Mutating a minibinder against a plant SAM domain

The target was a SAM domain-containing protein from land plants (Embryophyta), possibly just one domain of it. Its site was a mostly helical surface where hydrophobic side chains lay between two lysines and a glutamate.

Target sequence: MYTALTLKAESVDNFLQSLGLEKYAITFQAEEVDMAALVHMTDEDLKAIGIPMGPRKKIILALETRI

Starting minibinder, 94 residues: SLEEEIERLLRELEALFEEAEREFEIAEASSGRREERALRRVARIVEEIIAVIQALVEPLLASDNNDLTDEAIPLIRRVKRFLRRFEAKLRARQ

Here is the predicted structure of the unmutated complex.
């Protein structure tokens, strides 16, 4: 049996995997970014930690379409 | 094509957004039952807006088209600002 919290947990790793961006997971881990922080990151923040333009657009798109 | 689908959805989103804005202006200029009816029409359009945004996600991600993504993001941001205004209006009336 598993808990509803386990089923609803979202991690940066899972978010990136859903976008095909799992290779950047270590970058977010090194910056100690969790999902609560990620949802507030701007394009400039993503650029500052070294995320390339294409992946940044995918991340921003995914975050913006969360309604 | 994938890009043609995205373009159609973006046009639909823009048209729905403009319609929602017009109805919201009517609600803001109205009171009583007229205000209530206008807000219900906005709610119906908002349901369609949400469905269209959800339909855009996978095609936009799959397209890898920077121009379409650059077109979509500002529109979605304007829509989200409107949705926050609509929610605030509903909350203020409770």
């Amino acid at each position: 049996m598993y808990t509803a919290l386990t089923l609803k947990a979202e991690s940066v790793d899972n978010f990136l995997q859903s976008l095909g961006l799992e290779k950047y997971a270590i970058t977010f881990q090194a910056e100690e970014v969790d999902m609560a922080a990620l949802v507030h990151m701007t394009d400039e923040d993503l650029k500052a930690i070294g995320i390339p333009m294409g992946p940044r657009k995918k991340i921003i798109l995914a975050l913006e379409t969360r309604i | 094509s994938l890009e043609e689908e995205i373009e159609r959805l973006l046009r639909e989103l823009e048209a729905l957004f403009e319609e929602a804005e017009r109805e919201f202006e009517i609600a803001e200029a109205s009171s009583g039952r007229r205000e209530e009816r206008a807000l219900r029409r906005v709610a119906r359009i908002v349901e369609e807006i949400i469905a269209v945004i959800q339909a855009l996600v996978e095609p936009l991600l799959a397209s890898d088209n920077n121009d379409l993504t650059d077109e979509a993001i500002p529109l979605i941001r304007r829509v989200k600002r409107f949705l926050r205004r609509f929610e605030a209006k509903l909350r203020a009336r409770q």

Binder helices 2 and 3 covered target I60, L61, T65 and I67. At one end, binder aspartates paired with target K57 and K58; at the other, two basic binder residues met target E64. Every structure and outcome here was computed, and nothing was measured. Each mutant was made from, and compared with, the best design up to that point, called the working design. All mutations were in the binder.

1. The first mutant was I53→T/R77→H. In helix 2, I53 had rested against target T65 and I67, while R77 in helix 3 had formed a salt bridge with target E64. Predicted binding was greatly reduced, and no reliable complex emerged. Threonine offers less hydrophobic surface and histidine is short and mostly uncharged, so either mutation could have been responsible.

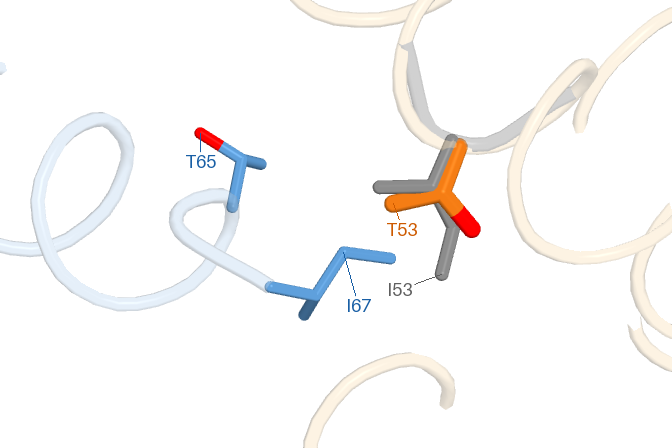
I53→T, overlaid on the earlier pose near target T65 and I67, with the old side chain gray, the new one orange and target residues blue. Throughout, dashed lines are the polar contacts of just the one model drawn; only those that persist from model to model count as bonds in the text.

2. I53→M/V57→L/R77→A changed the same two positions and a helix 2 valine that had touched target T65. This mutant came out far behind in the prediction. M53 kept only target I67, L57 shifted to target L61 and A62, and A77 hardly reached target E64. Binder K80 also lost its salt bridge to that glutamate, so the loss of both charge pairs was a plausible cause.

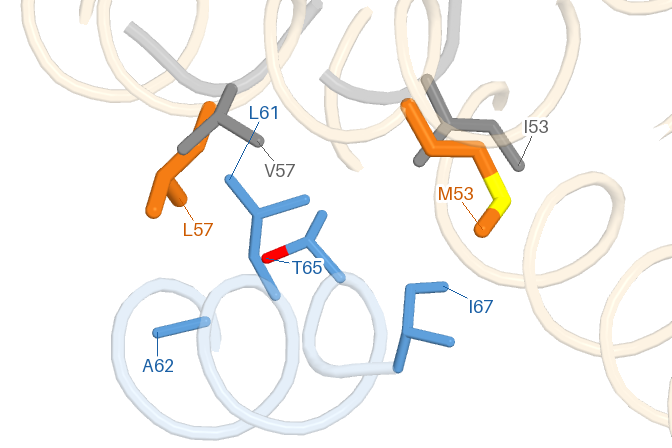
V57→L and I53→M with target L61, A62, T65 and I67.

3. In helix 3, I73→F/R77→V replaced the isoleucine lying on target I60 and L61 and the arginine paired with target E64. The mutant was predicted to bind much more weakly, and its placement on the target was uncertain. Valine could not supply the charge, and the phenyl ring may have fitted the hydrophobic patch less well.

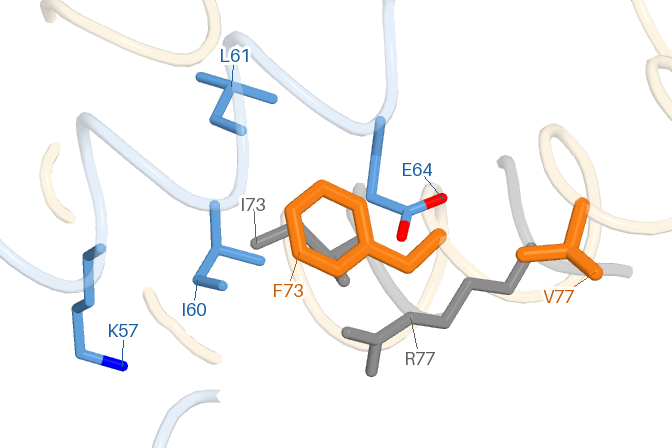
I73→F and R77→V with target K57, I60, L61 and E64.

4. L61→T/I73→F combined the same phenylalanine with a mutation of binder L61, which had sat in helix 2 against target L19, K58 and L61. Predicted binding fell sharply. F73 touched target I60, L61 and E64, but T61 only grazed target L61, and the salt bridge from binder D64 to target K58 disappeared. A small polar threonine probably left the leucine's hydrophobic seat unfilled, although the ring may have contributed.

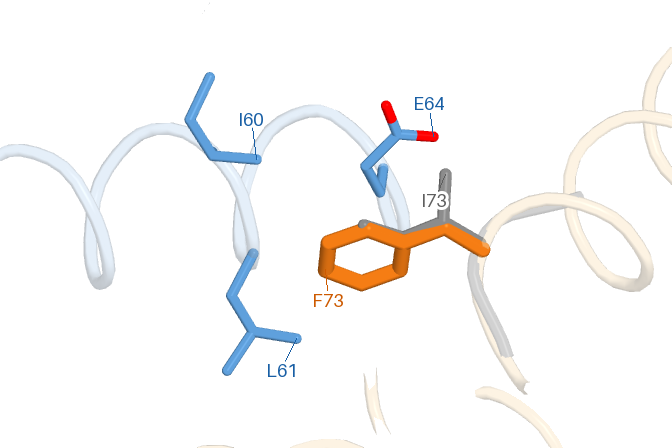
I73→F with target I60, L61 and E64, the old binder overlaid on the new pose.

5. I50→V/L61→M/R77→Y altered that leucine again, along with the arginine at target E64 and a helix 2 isoleucine touching target I67. The prediction put this mutant far behind. V50 kept its contact and M61 added target A62 to the leucine's partners, whereas Y77 scarcely met target E64. With the hydrophobic contacts preserved, the missing salt bridge was the likeliest explanation.

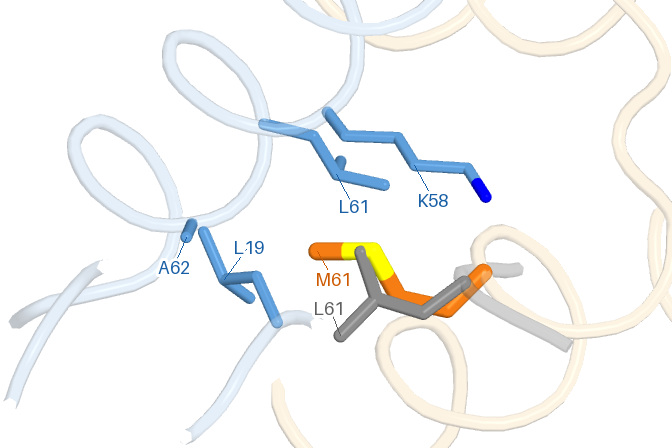
L61→M with target L19, K58, L61 and A62.

6. V46→A/V57→K replaced two valines in helix 2, the first without a lasting target contact and the second touching target T65. Predicted binding improved, and this became the working design. A46 stayed off the interface, while binder K57 lay across target A62 and T65. Lysine's long hydrocarbon stem may have covered more surface while leaving its charge in water, but the two mutations were not tested separately.

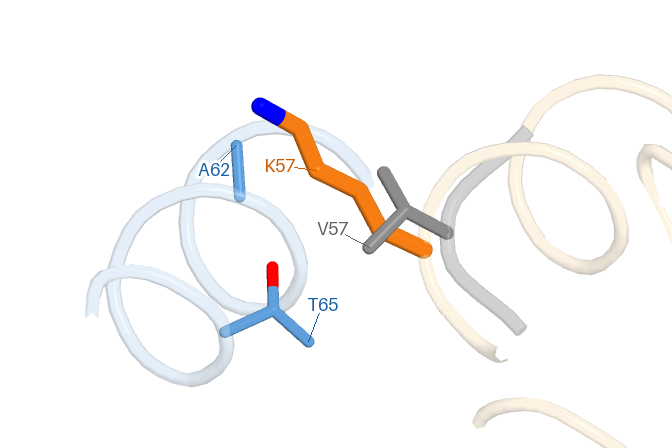
V57→K with target A62 and T65.

7. D64→E/D70→E lengthened two acidic side chains. In the working design, loop residue D64 had only brushed target K58, and D70 in helix 3 had paired with target K57. The mutant was predicted to bind more weakly. Binder E70 retained the salt bridge, but binder E64 made no stable contact, and binder I73 lost target I60. Since charge was conserved, side-chain length may have mattered at this end of the site.

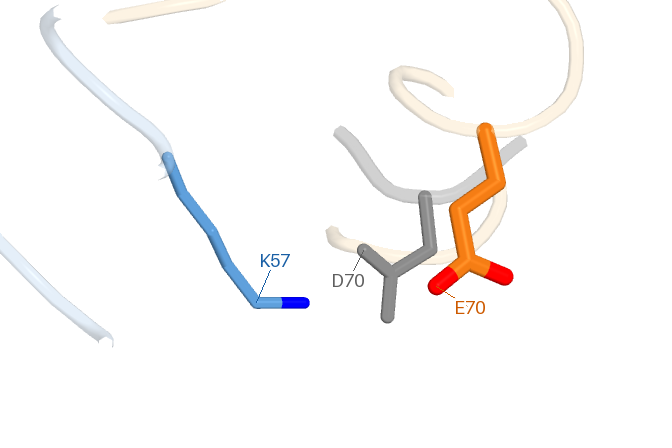
D70→E with target K57.

8. I53→F/I73→K/R77→E changed the residue on target T65 and I67, the one on target I60, L61 and E64, and the arginine bridging to that glutamate. Predicted binding was much reduced, with no dependable arrangement of the two chains. A charge on the hydrophobic patch and an acid facing target E64 were both probably unfavorable, and the bulk of F53 may have added to the cost.

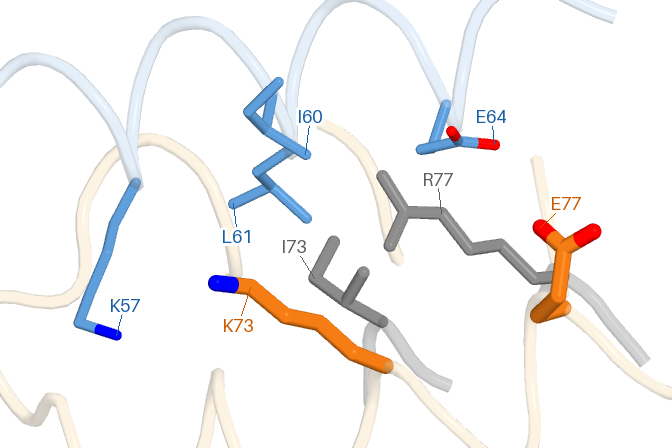
I73→K and R77→E, overlaid on the earlier pose, with target K57, I60, L61 and E64.

9. I53→V/N66→Y shortened the isoleucine on target T65 and I67 and replaced an asparagine, early in helix 3, that had touched target K57. The mutant was predicted to bind more tightly, and both mutations were carried forward. V53 held both contacts, while Y66 spread over target M53, G54 and K57. Glycine leaves room for a flat ring to settle on a helix, which may explain the gain, though the tyrosine was never tested alone.

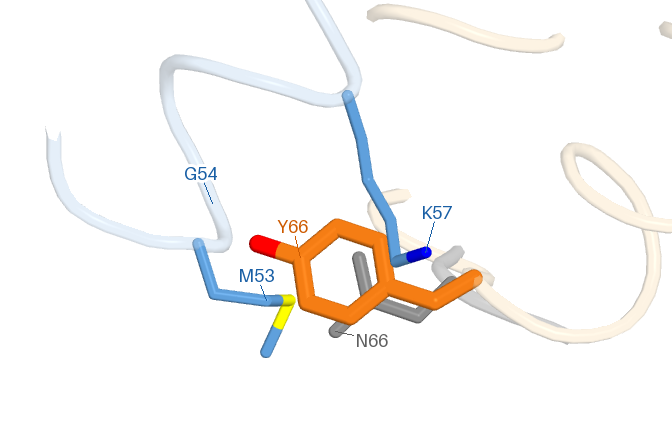
N66→Y with target M53, G54 and K57.

10. E7→R/E18→Q/P74→A changed two glutamates in helix 1 and a proline in helix 3, none in regular contact with the target. This mutant came out ahead in the prediction and became the working design. The new residues also stayed clear of the target, although binder T69 gained a contact with target L61 and binder I73 lost one with target E64. The contacts did not readily explain the result; removing a proline may have made helix 3 more regular.

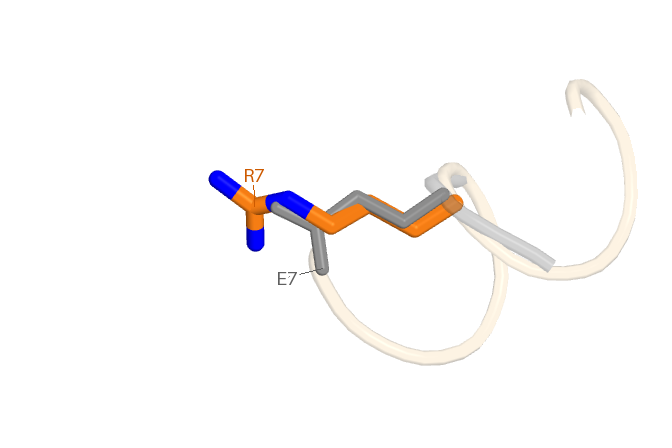
E7→R, with no target residue near enough to be drawn.

11. T69→V/R77→N replaced the threonine now touching target L61 and the arginine paired with target E64. Predicted binding dropped steeply, and the binder could not be placed with confidence. Valine resembles threonine in shape, so suspicion fell mainly on asparagine, which lacks arginine's reach and charge.

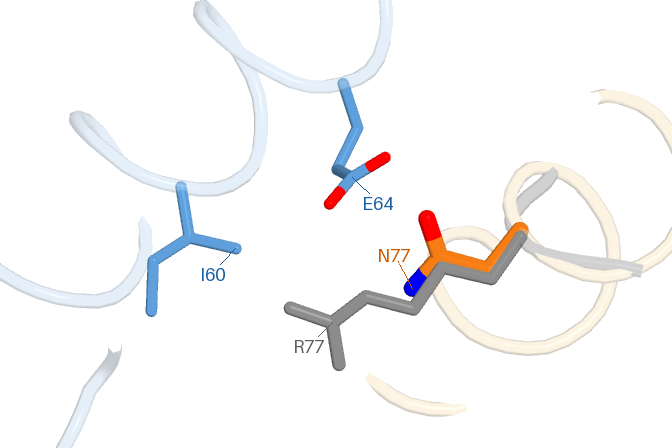
R77→N, overlaid on the earlier pose, with target I60 and E64.

12. K57→V/I73→V/L83→V introduced three valines. Binder K57 had touched target A62 and T65, I73 had covered target I60 and L61, and L83 had just reached target I67. The mutant came out behind in the prediction. V73 kept both partners, but V57 lost target A62 and V83 had no persistent contact. The shorter side chains probably buried less surface, consistent with the earlier gain when lysine entered position 57.

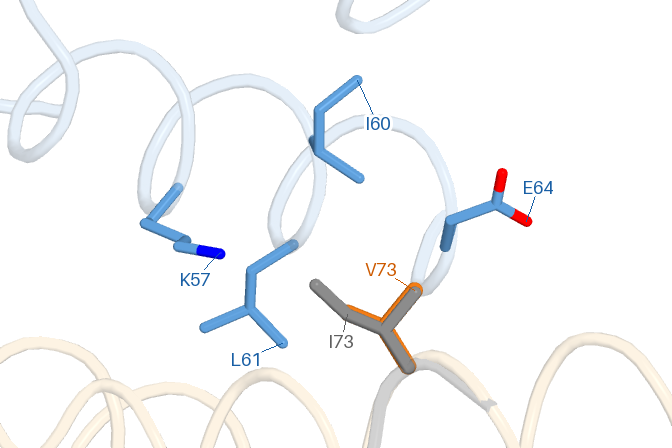
I73→V with target K57, I60, L61 and E64.

13. D70→N/K80→L neutralized two charges in helix 3. D70 had paired with target K57, while K80 had touched target I67 and held target E64 by both a salt bridge and a hydrogen bond to its backbone. Much weaker binding was predicted, and no trustworthy complex was found. Removing a charge pair from each end of the site was the likely cause.

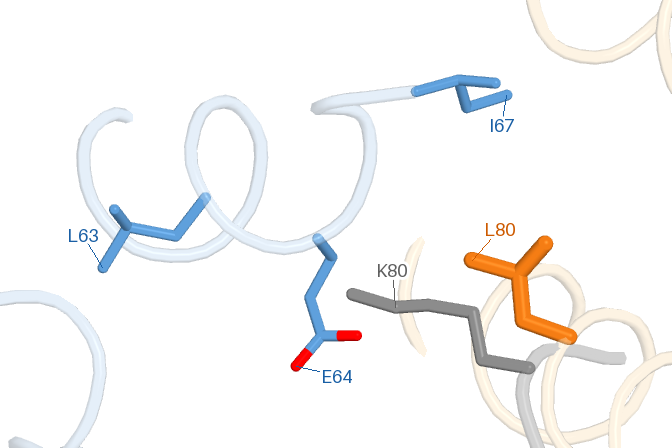
K80→L with target L63, E64 and I67.

14. I73→M/K80→N changed the same lysine and the isoleucine on target I60 and L61. The mutant finished far behind in the prediction. M73 added a contact with target E64, and N80 hydrogen-bonded to that glutamate's backbone and side chain. Binder D64 lost its salt bridge to target K58, binder Y66 lost target G54, and binder T69 lost target L61. Neutral hydrogen bonds may have been a poor substitute for the charge pair, or methionine may have shifted the helix.

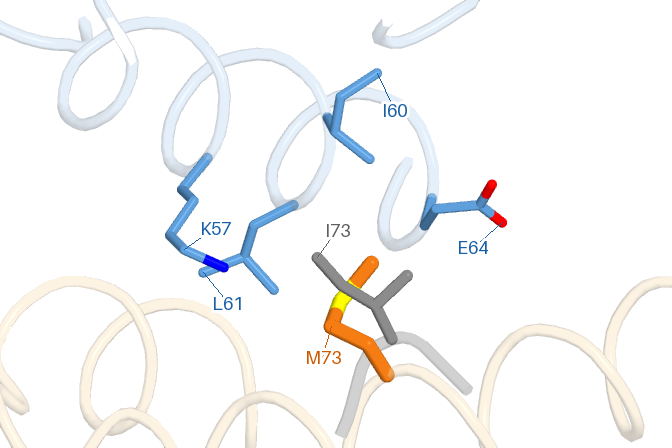
I73→M with target K57, I60, L61 and E64.

15. L60→F/I73→D/K80→D altered those two positions again, plus a helix 2 leucine resting on target L61. Predicted binding was greatly reduced, leaving no reliable contacts to inspect. D73 probably carried a cost for burying its charge, and D80 would be expected to repel target E64. The effect of F60 could not be separated from these.

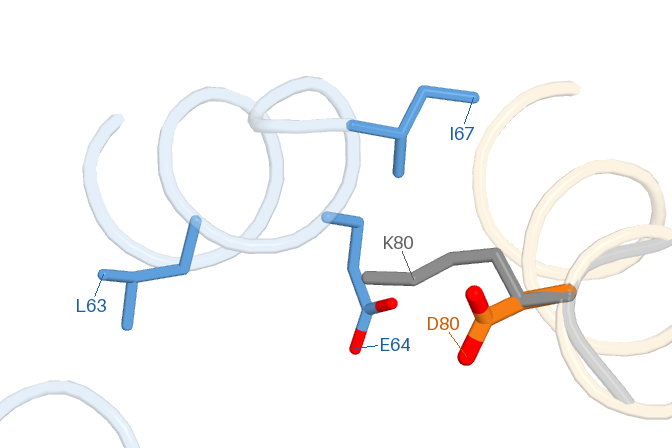
K80→D, overlaid on the earlier pose, with target L63, E64 and I67.

16. D70→Y/I73→V/K80→Y put tyrosines in place of salt-bridge partners of target K57 and E64, and trimmed the residue on target I60 and L61. The mutant was predicted to bind far more weakly, and its docking was uncertain. Because V73 had kept its contacts in mutant 12, the lost charges or the bulky rings seemed the likelier causes.

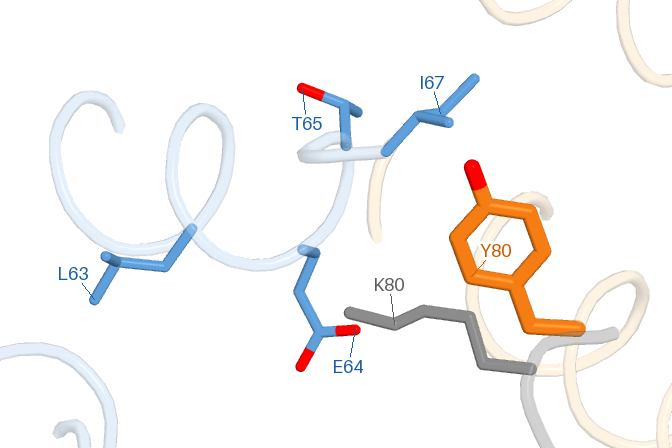
K80→Y with target L63, E64, T65 and I67.

The best design overall was mutant 10, which carried E7→R/E18→Q/V46→A/I53→V/V57→K/N66→Y/P74→A. It came out far ahead of the starting design in the prediction, with a confidently modelled interface.

Final sequence: SLEEEIRRLLRELEALFQEAEREFEIAEASSGRREERALRRVARIAEEIIAVVQALKEPLLASDNYDLTDEAIALIRRVKRFLRRFEAKLRARQ

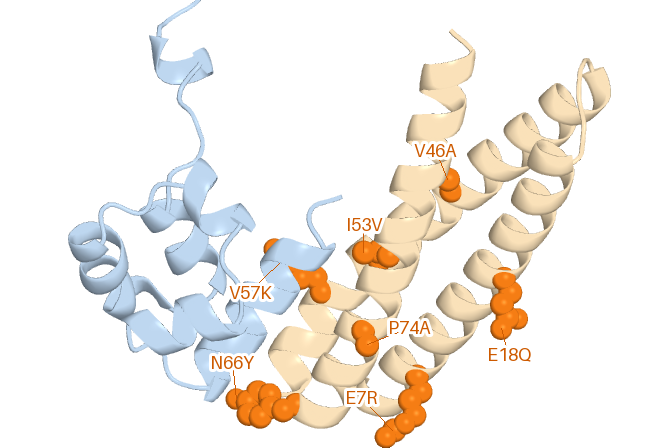
The whole final complex, with the target pale blue, the binder pale orange and side chains that differ from the start as orange spheres.

The predictions favored a hydrophobic center flanked by complementary charges. In the center, binder L60, L61 and I73, joined by T69, gathered around target L61, while binder I50 and V53 covered target I67. At one end, long, positive R77 and K80 of the binder paired with target E64, with binder I76 alongside. At the other, short, acidic D64 and D70 of the binder met target K58 and K57. The favored designs also widened the interface, with a lysine at binder position 57 over target A62 and T65 and a tyrosine at 66 over target M53, G54 and K57, and the best had lost the proline in helix 3.

The predictions argued most consistently against replacing binder R77 or K80, since every mutant lacking either fell far behind. They also disfavored mutants with a charge or a ring at binder position 73, a small polar residue at 61, or longer acids at 64 and 70. Because the mutations always came in groups, each of these preferences remained an inference from combinations.